# A minibinder against a type I restriction enzyme R protein domain

This site poses a mixed chemical problem: hydrophobic side chains lie among lysines, an arginine and stretches of exposed backbone, so a partner must cover nonpolar surface without stranding polar groups. The target is a type I restriction enzyme R protein N-terminal domain-containing protein from a termite gut metagenome, possibly one domain of it. All complexes here are modelled, and all binding outcomes are predicted from them rather than measured.

Target sequence: MGDFITDVDSCLNSIYQKAKSTKQLKEDKTGMVIEINTTGKYSIYSFDLQSEGVTDLFPFFSKKPKLRQVSDYVIFCIRENDAKPFALIIELKSQMDPTAQLWATQQFVEFLIKRISVACHTEYKPETRKIGCLKTMPPKLRNKFRSGGTKPGKVIYNAQGIALLTEDKFVIADYLL

Starting 63-residue minibinder: QREYNNYELYVLNFLYELVKPDDTEEEIYRMYLEIWDSLNVESSEETKDEVFEAFMEVLREER

Predicted complex (target, then binder):
């Protein structure tokens, strides 16, 4: 009997999977680096592209714009207390509005999970979280404006179900509540 | 002392990037409120004013 992370990893093509030792999320265009903070199990995927080799993830779509949007990362993880599965959808963006890519990726992740559930004979219903990671706050602002840390309720989601993060650490547990 | 949630931190960070040396406090406040309006996040007028004043203290110290 597999668990959520094992089943996801057995079903998804490993070319999209980040190394198991990966502790950072990076965006090459901006040089943004976000450090992952967790004690739990997780698996990181980047469907946006590993190689620039331009493998079309969606060969069944026409060339109509926006059909191929995917966020930079998806983290599949388990809440330690009760093993509840989660999928954290993460966009690293210098722009204000990550909404379209996060929503498109949520639909894609839901499709993947449904197929994985069939293949593994286990109905997985992970909760999804949508996070936009934006330019980190400079040190002098961080010294003046203390974050709530890992306290419950520190993370607020807007009407579209999106949280915005401007810190250089991504504490997974903050998003599993 | 005060701890800030993720949207307060986002607004402060974004405003800091937008503000120019010659912007007046009134111009900065208008930009600040416009950022909040774009986010569709609930926050009381009192809370927004408190956070703005904290921001302006930081700017004054830099200048």
């Amino acid at each position: 009997m597999g668990d959520f992370i094992t089943d996801v990893d057995s079903c998804l093509n490993s070319i999209y999977q980040k190394a198991k030792s990966t502790k950072q999320l990076k965006e090459d265009k901006t040089g943004m680096v976000i450090e992952i903070n967790t004690t739990g199990k997780y698996s990181i995927y980047s469907f946006d592209l590993q190689s620039e080799g331009v493998t079309d993830l969606f060969p069944f779509f026409s060339k109509k714009p926006k059909l191929r949007q995917v966020s930079d990362y998806v983290i599949f993880c388990i809440r330690e207390n009760d093993a509840k599965p989660f999928a954290l959808i993460i966009e690293l963006k210098s722009q204000m509005d990550p909404t379209a890519q996060l929503w498109a990726t949520q639909q894609f992740v839901e499709f993947l999970i449904k197929r994985i559930s069939v293949a593994c004979h286990t109905e997985y219903k992970p909760e999804t979280r949508k996070i936009g990671c934006l330019k980190t706050m400079p040190p002098k602002l961080r010294n003046k404006f203390r974050s709530g840390g890992t306290k419950p309720g520190k993370v607020i989601y807007n009407a579209q179900g999106i949280a915005l993060l401007t810190e250089d650490k991504f504490v997974i547990a903050d998003y599993l509540l | 002392q005060r701890e800030y949630n993720n949207y307060e931190l986002y607004v402060l960070n974004f405003l800091y990037e937008l503000v120019k040396p010659d912007d007046t406090e009134e111009e900065i406040y208008r930009m600040y409120l416009e950022i909040w309006d774009s986010l569709n996040v609930e926050s009381s007028e009192e809370t927004k004013d408190e956070v703005f004043e904290a921001f302006m203290e930081v700017l004054r110290e830099e200048r």

Residues numbered below 64 belong to the binder, and those above 90 to the target. Binder helix 1 lies across the site, flanked by the N-terminal loop, the end of helix 2 and helix 3. Each mutant is built on, and compared with, the running best, initially the starting design.

## Helix 1 and the N-terminal loop

In the Leu12Val mutant, predicted recognition of the target is improved over the starting design. Valine keeps the contact with target Phe145, while neighbouring Asn13 gains a hydrogen bond to target Thr166. The shorter side chain may let helix 1 settle more closely. Leu12Val is carried forward.

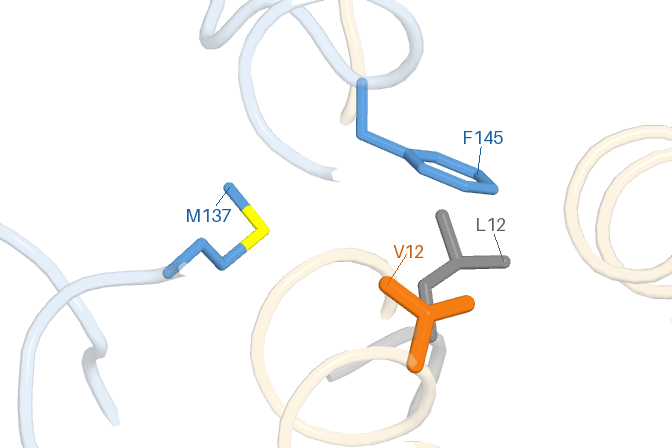
Leu12Val near target Met137 and Phe145, with the old side chain gray, the new one orange and target residues blue. In every panel, a dashed line is a polar contact in that particular model; the discussion ignores those that don't recur across predictions.

Predicted affinity after Tyr10His stands far below that of the running best. Histidine still meets target Leu134 and Leu164, but loses Leu165 and shifts its hydrogen bond from the Gln95 backbone to that of Met96. A polar imidazole may be poorly accommodated among these leucines.

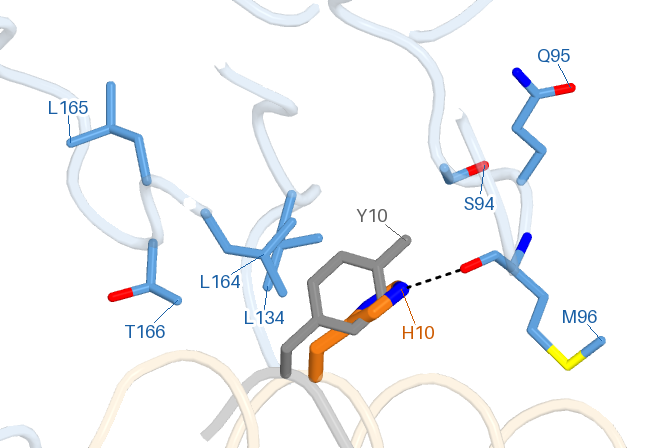
Tyr10His beside target Gln95, Met96, Leu134, Leu164 and Leu165.

With Tyr4Gly/Ala54Ser in place, the binder is expected to bind much worse. Ser54 still touches target Phe145, but Gly4 gives up both the ring contact with Phe145 and the backbone hydrogen bond to Gly148. Loop flexibility or added polarity beside Phe145 could be responsible.

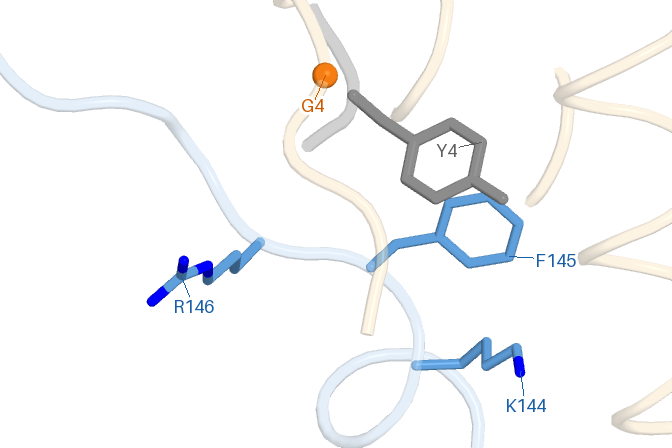
Tyr4Gly near target Lys144, Phe145 and Arg146.

In the Glu3Asp/Ile35Leu mutant, computed recognition is far poorer than in the running best. Both residues keep their target partners, Ser147 and Gly148 for Asp3 and Met96 for Leu35. Nearby, Tyr4 and Asn6 lose hydrogen bonds to the target backbone, which cannot be traced to either substitution alone.

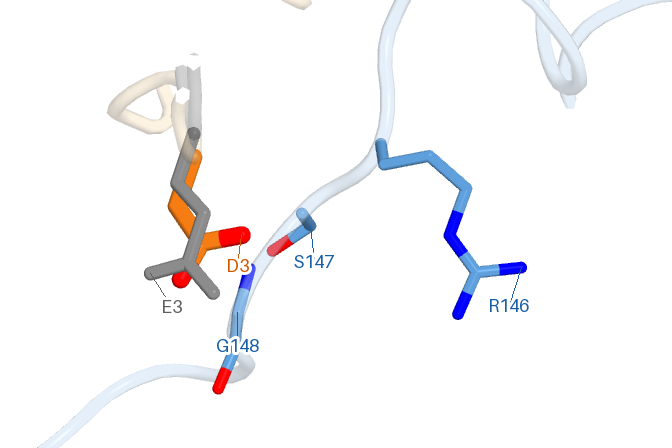
Glu3Asp alongside target Arg146, Ser147 and Gly148.

## Helices 2 and 3

Predicted affinity after Phe55Lys stands far below that of the running best. Phenylalanine rests against target Leu141 and Phe145, whereas the mutant yields no reliable complex. A charge is presumably unwelcome on this hydrophobic patch, particularly near target Lys144.

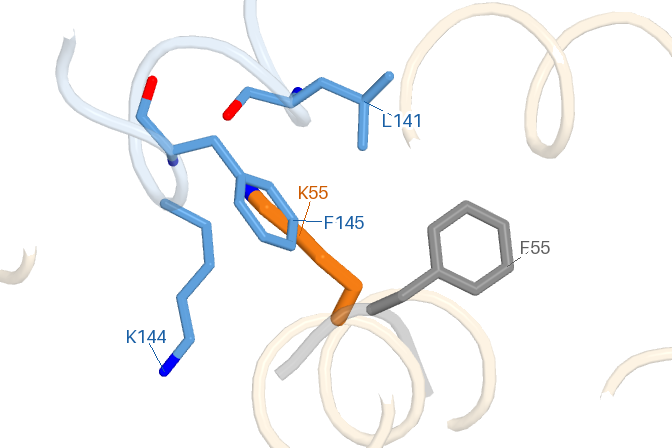
Phe55Lys laid onto the earlier design's pose, with target Leu141, Lys144 and Phe145.

With Leu39Ala, the binder is predicted to bind much worse. The backbone hydrogen bond to target Asn158 survives, but alanine cannot reach Leu164, and Asn5 and Asn6 lose hold of target Ile156. The leucine's bulk probably helps brace this region.

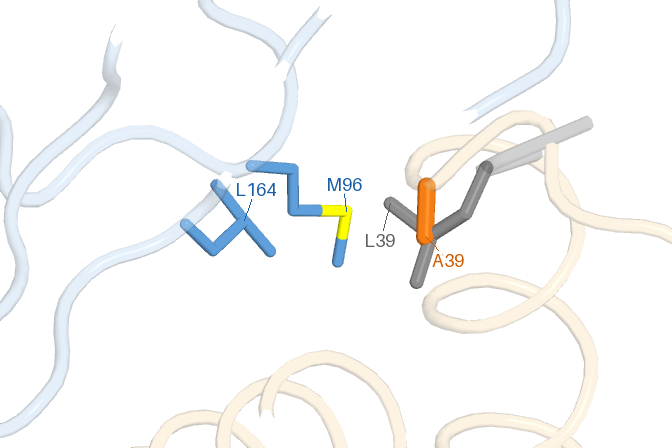
Leu39Ala near target Met96 and Leu164.

In the Glu62Leu mutant, modelled recognition is poorer than in the running best. Leucine touches target Lys140 as glutamate does. A nonpolar group may suit this exposed, charged edge less well, though the local contacts do not settle the cause.

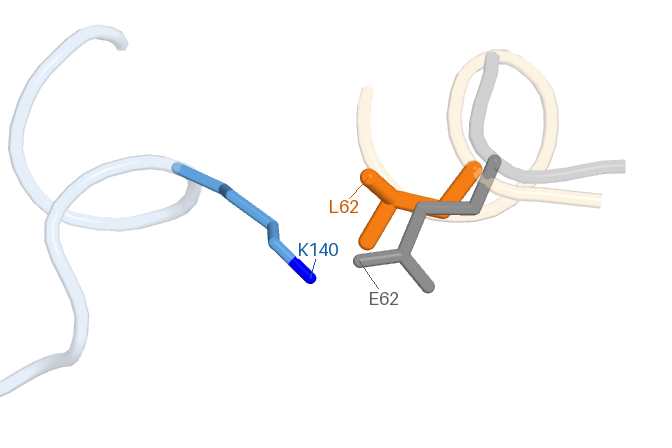
Glu62Leu next to target Lys140.

Predicted affinity after Arg2His/Glu62Lys stands about level with that of the running best. His2 loses a marginal contact with target Arg146, and Lys62 only grazes Lys140. Unless the substitutions offset each other, position 62 does not need a negative charge. The running best still carries Leu12Val alone.

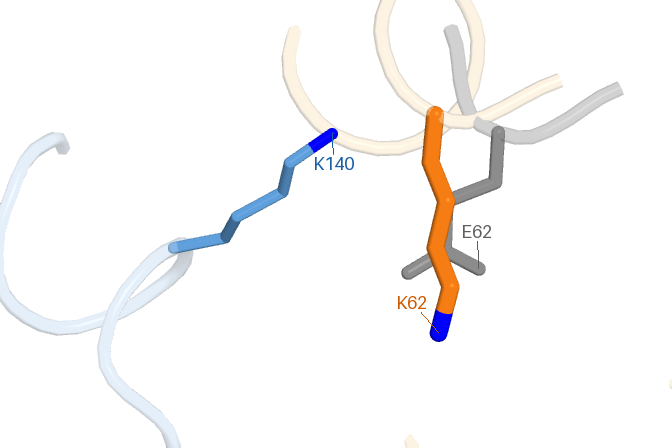
Glu62Lys next to target Lys140.

## The face of helix 1 and its neighbours

With Asn13Gln, the binder is expected to bind much worse. Glutamine retains the hydrogen bond to the target Lys135 backbone and the Met137 contact, but loses Leu134 and the hydrogen bond to Thr166. The shorter amide appears better sized to bridge these partners.

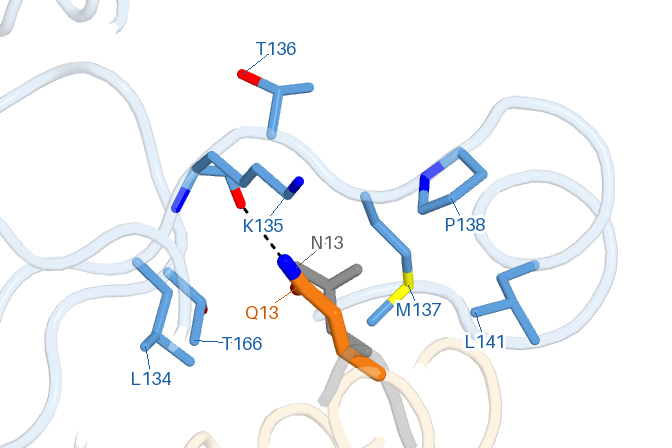
Asn13Gln among target Leu134, Lys135, Met137 and Thr166.

In the Phe14Tyr mutant, predicted recognition is about equal to that of the running best. Either ring lies against target Met96 and Leu134, and the hydroxyl adds no evident interaction. Phenylalanine stays.

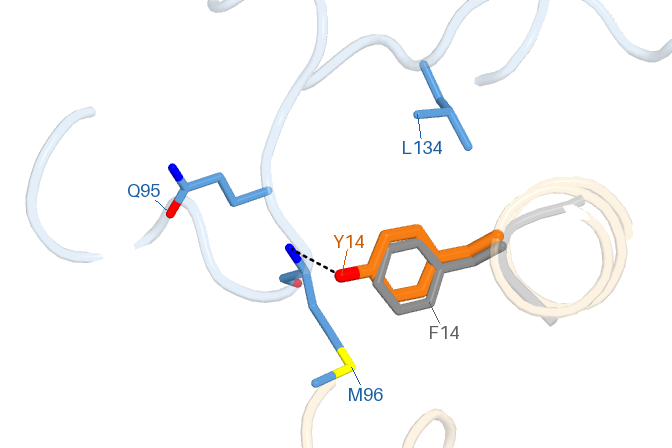
Phe14Tyr beside target Gln95, Met96 and Leu134.

Computed affinity after Asn6Phe/Phe55Tyr stands far below that of the running best. Tyr55 keeps target Leu141 and Phe145. Phe6 touches target Asn158, Ile162, Ala163 and Leu164, but cannot reproduce asparagine's hydrogen bonds to the Ile156 and Leu164 backbone. The binder shifts, and Tyr4 loses its backbone pairing. Position 6 is the likelier cause, although the substitutions arrive together.

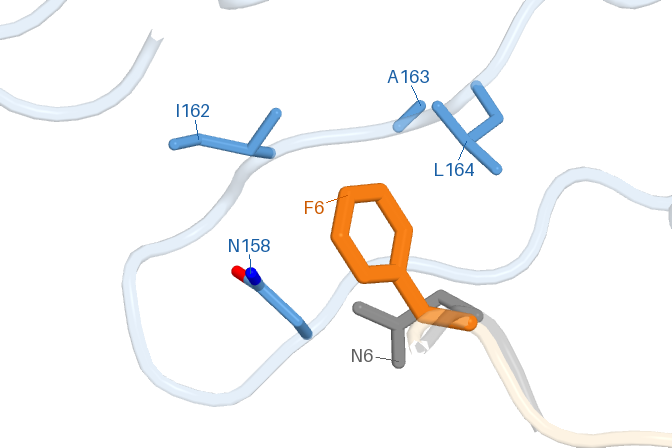
Asn6Phe, with the old binder laid onto the new pose, near target Asn158, Ile162, Ala163 and Leu164.

With Tyr10Ala/Phe55Tyr, the binder is predicted to bind better. Ala10 retains only target Leu164, Tyr55 keeps Leu141 and Phe145, and Glu3 regains a salt bridge to target Lys151 present in the starting design. A ring at position 10 is thus dispensable here, suggesting that histidine suffers from poor fit rather than from tyrosine's absence. Neither substitution earns sole credit, and both are carried forward.

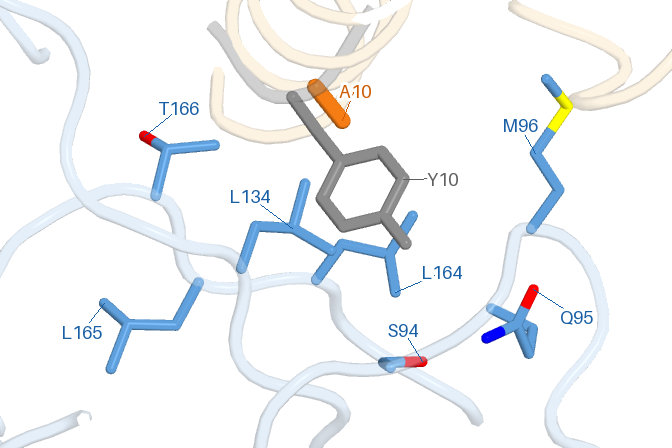
Tyr10Ala near target Gln95, Leu134, Leu164 and Leu165.

In the Asn6Leu mutant, predicted recognition is far poorer than in the running best. Leucine abandons target Val155, Ile156 and Leu164 and touches Thr150 instead. Since it resembles asparagine in size, the missing amide and its hydrogen bonds are the probable explanation.

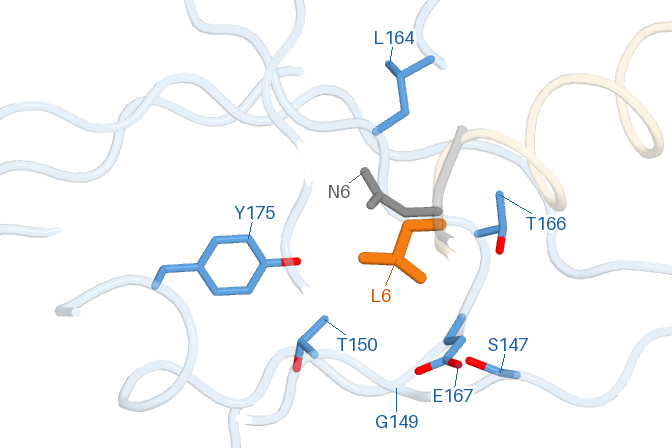
Asn6Leu with target Ser147, Thr150, Leu164 and Thr166.

Predicted affinity after Leu9Gln stands above that of the running best. Leucine lies against target Phe145, Ser147 and Thr166, whereas glutamine touches Met137 and hydrogen-bonds to Glu167 and the Phe145 backbone. Asn6 also gains backbone pairing with target Lys154. The amide seems to satisfy polar groups that leucine cannot. Leu9Gln joins the running best.

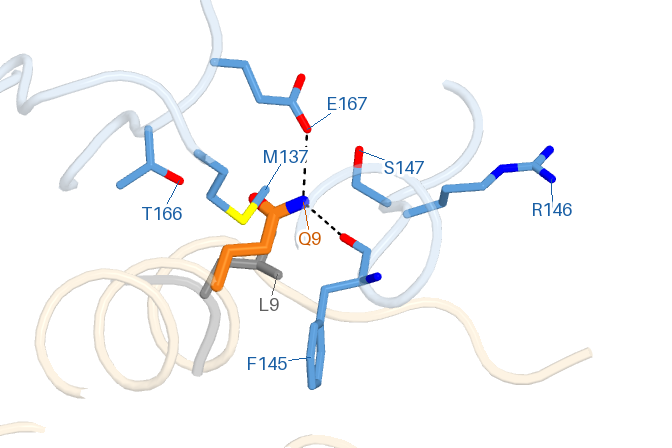
Leu9Gln among target Met137, Phe145, Ser147, Thr166 and Glu167.

With Asn6Tyr, the binder is expected to bind much worse. Asparagine ties together the target backbone at Lys154, Ile156 and Leu164, while the mutant cannot be placed with confidence. A bulky ring, even one bearing a hydroxyl, apparently cannot replace the compact amide.

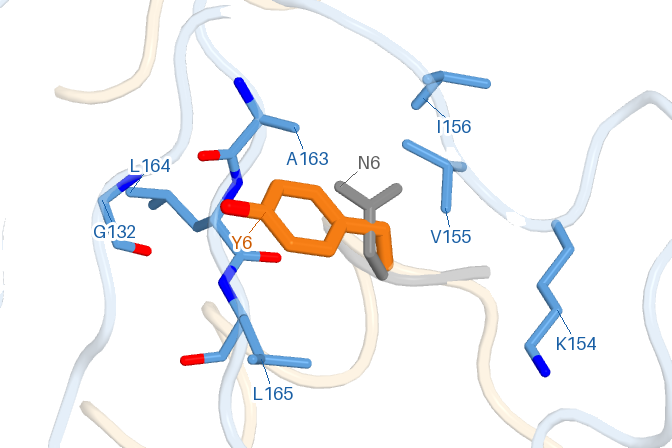
Asn6Tyr laid onto the earlier design's pose, with target Lys154, Val155, Ile156 and Leu164.

## The margins of the interface

In the Val58Ile mutant, modelled recognition roughly equals that of the running best. Isoleucine extends beyond target Lys144 to Lys140, Leu141 and Phe145, yet the wider contact brings no clear benefit. Valine stays.

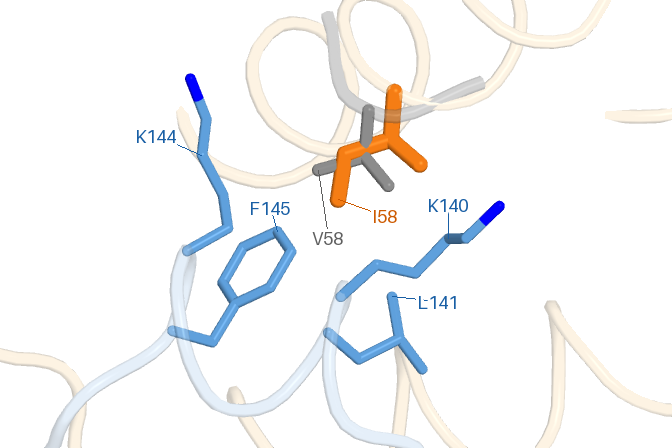
Val58Ile against target Lys140, Leu141, Lys144 and Phe145.

Predicted affinity after Asn5Gln stands far below that of the running best. Glutamine keeps target Ile156 but loses Lys154, while Asn6 loses its pairing with Lys154 and Glu3 its salt bridge to Lys151. The longer side chain may unsettle the entry into helix 1.

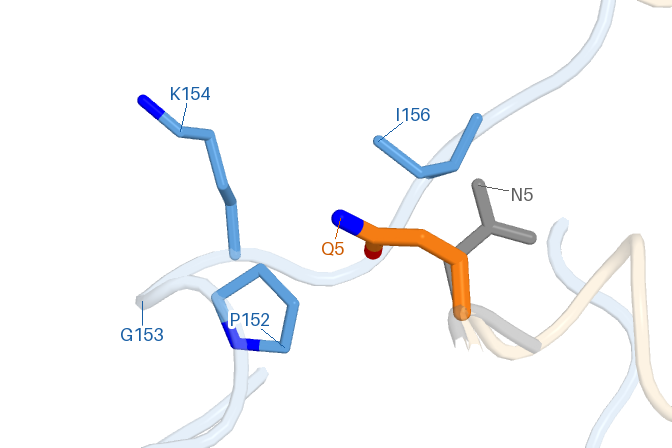
Asn5Gln beside target Gly153, Lys154 and Ile156.

## What the site asks of a binder

The best design overall carries Leu9Gln/Tyr10Ala/Leu12Val/Phe55Tyr. Its interface is confidently modelled, and it is predicted to bind far better than the starting design.

Final sequence: QREYNNYEQAVVNFLYELVKPDDTEEEIYRMYLEIWDSLNVESSEETKDEVFEAYMEVLREER

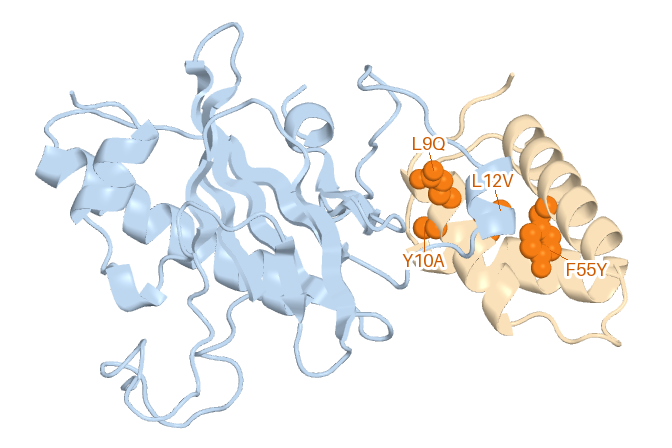
The whole final complex, with the target pale blue, the binder pale orange and side chains that differ from the start as orange spheres.

The predictions favor precisely sized amides along the binder's first helix and its approach: Asn5 beside target Lys154, Asn6 against the Ile156 and Leu164 backbone, Gln9 reaching Glu167 and the Phe145 backbone, and Asn13 at the Lys135 backbone. Between them, they favor compact Val12 and, alongside Tyr55, Ala10.

Around this polar core, the models favor Leu39 at the end of helix 2 and an aromatic residue at position 55 against target Leu141. They also retain Tyr4 over target Phe145, Tyr7 along Ile156 to Asn158, and Glu3 near Lys151, though none is tested alone. Positions 14 and 58 tolerate conservative substitutions, and position 62 appears to prefer a polar side chain. The predictions argue against hydrophobic or aromatic residues at position 6, longer amides at 5 or 13, histidine at 10, alanine at 39 and lysine at 55.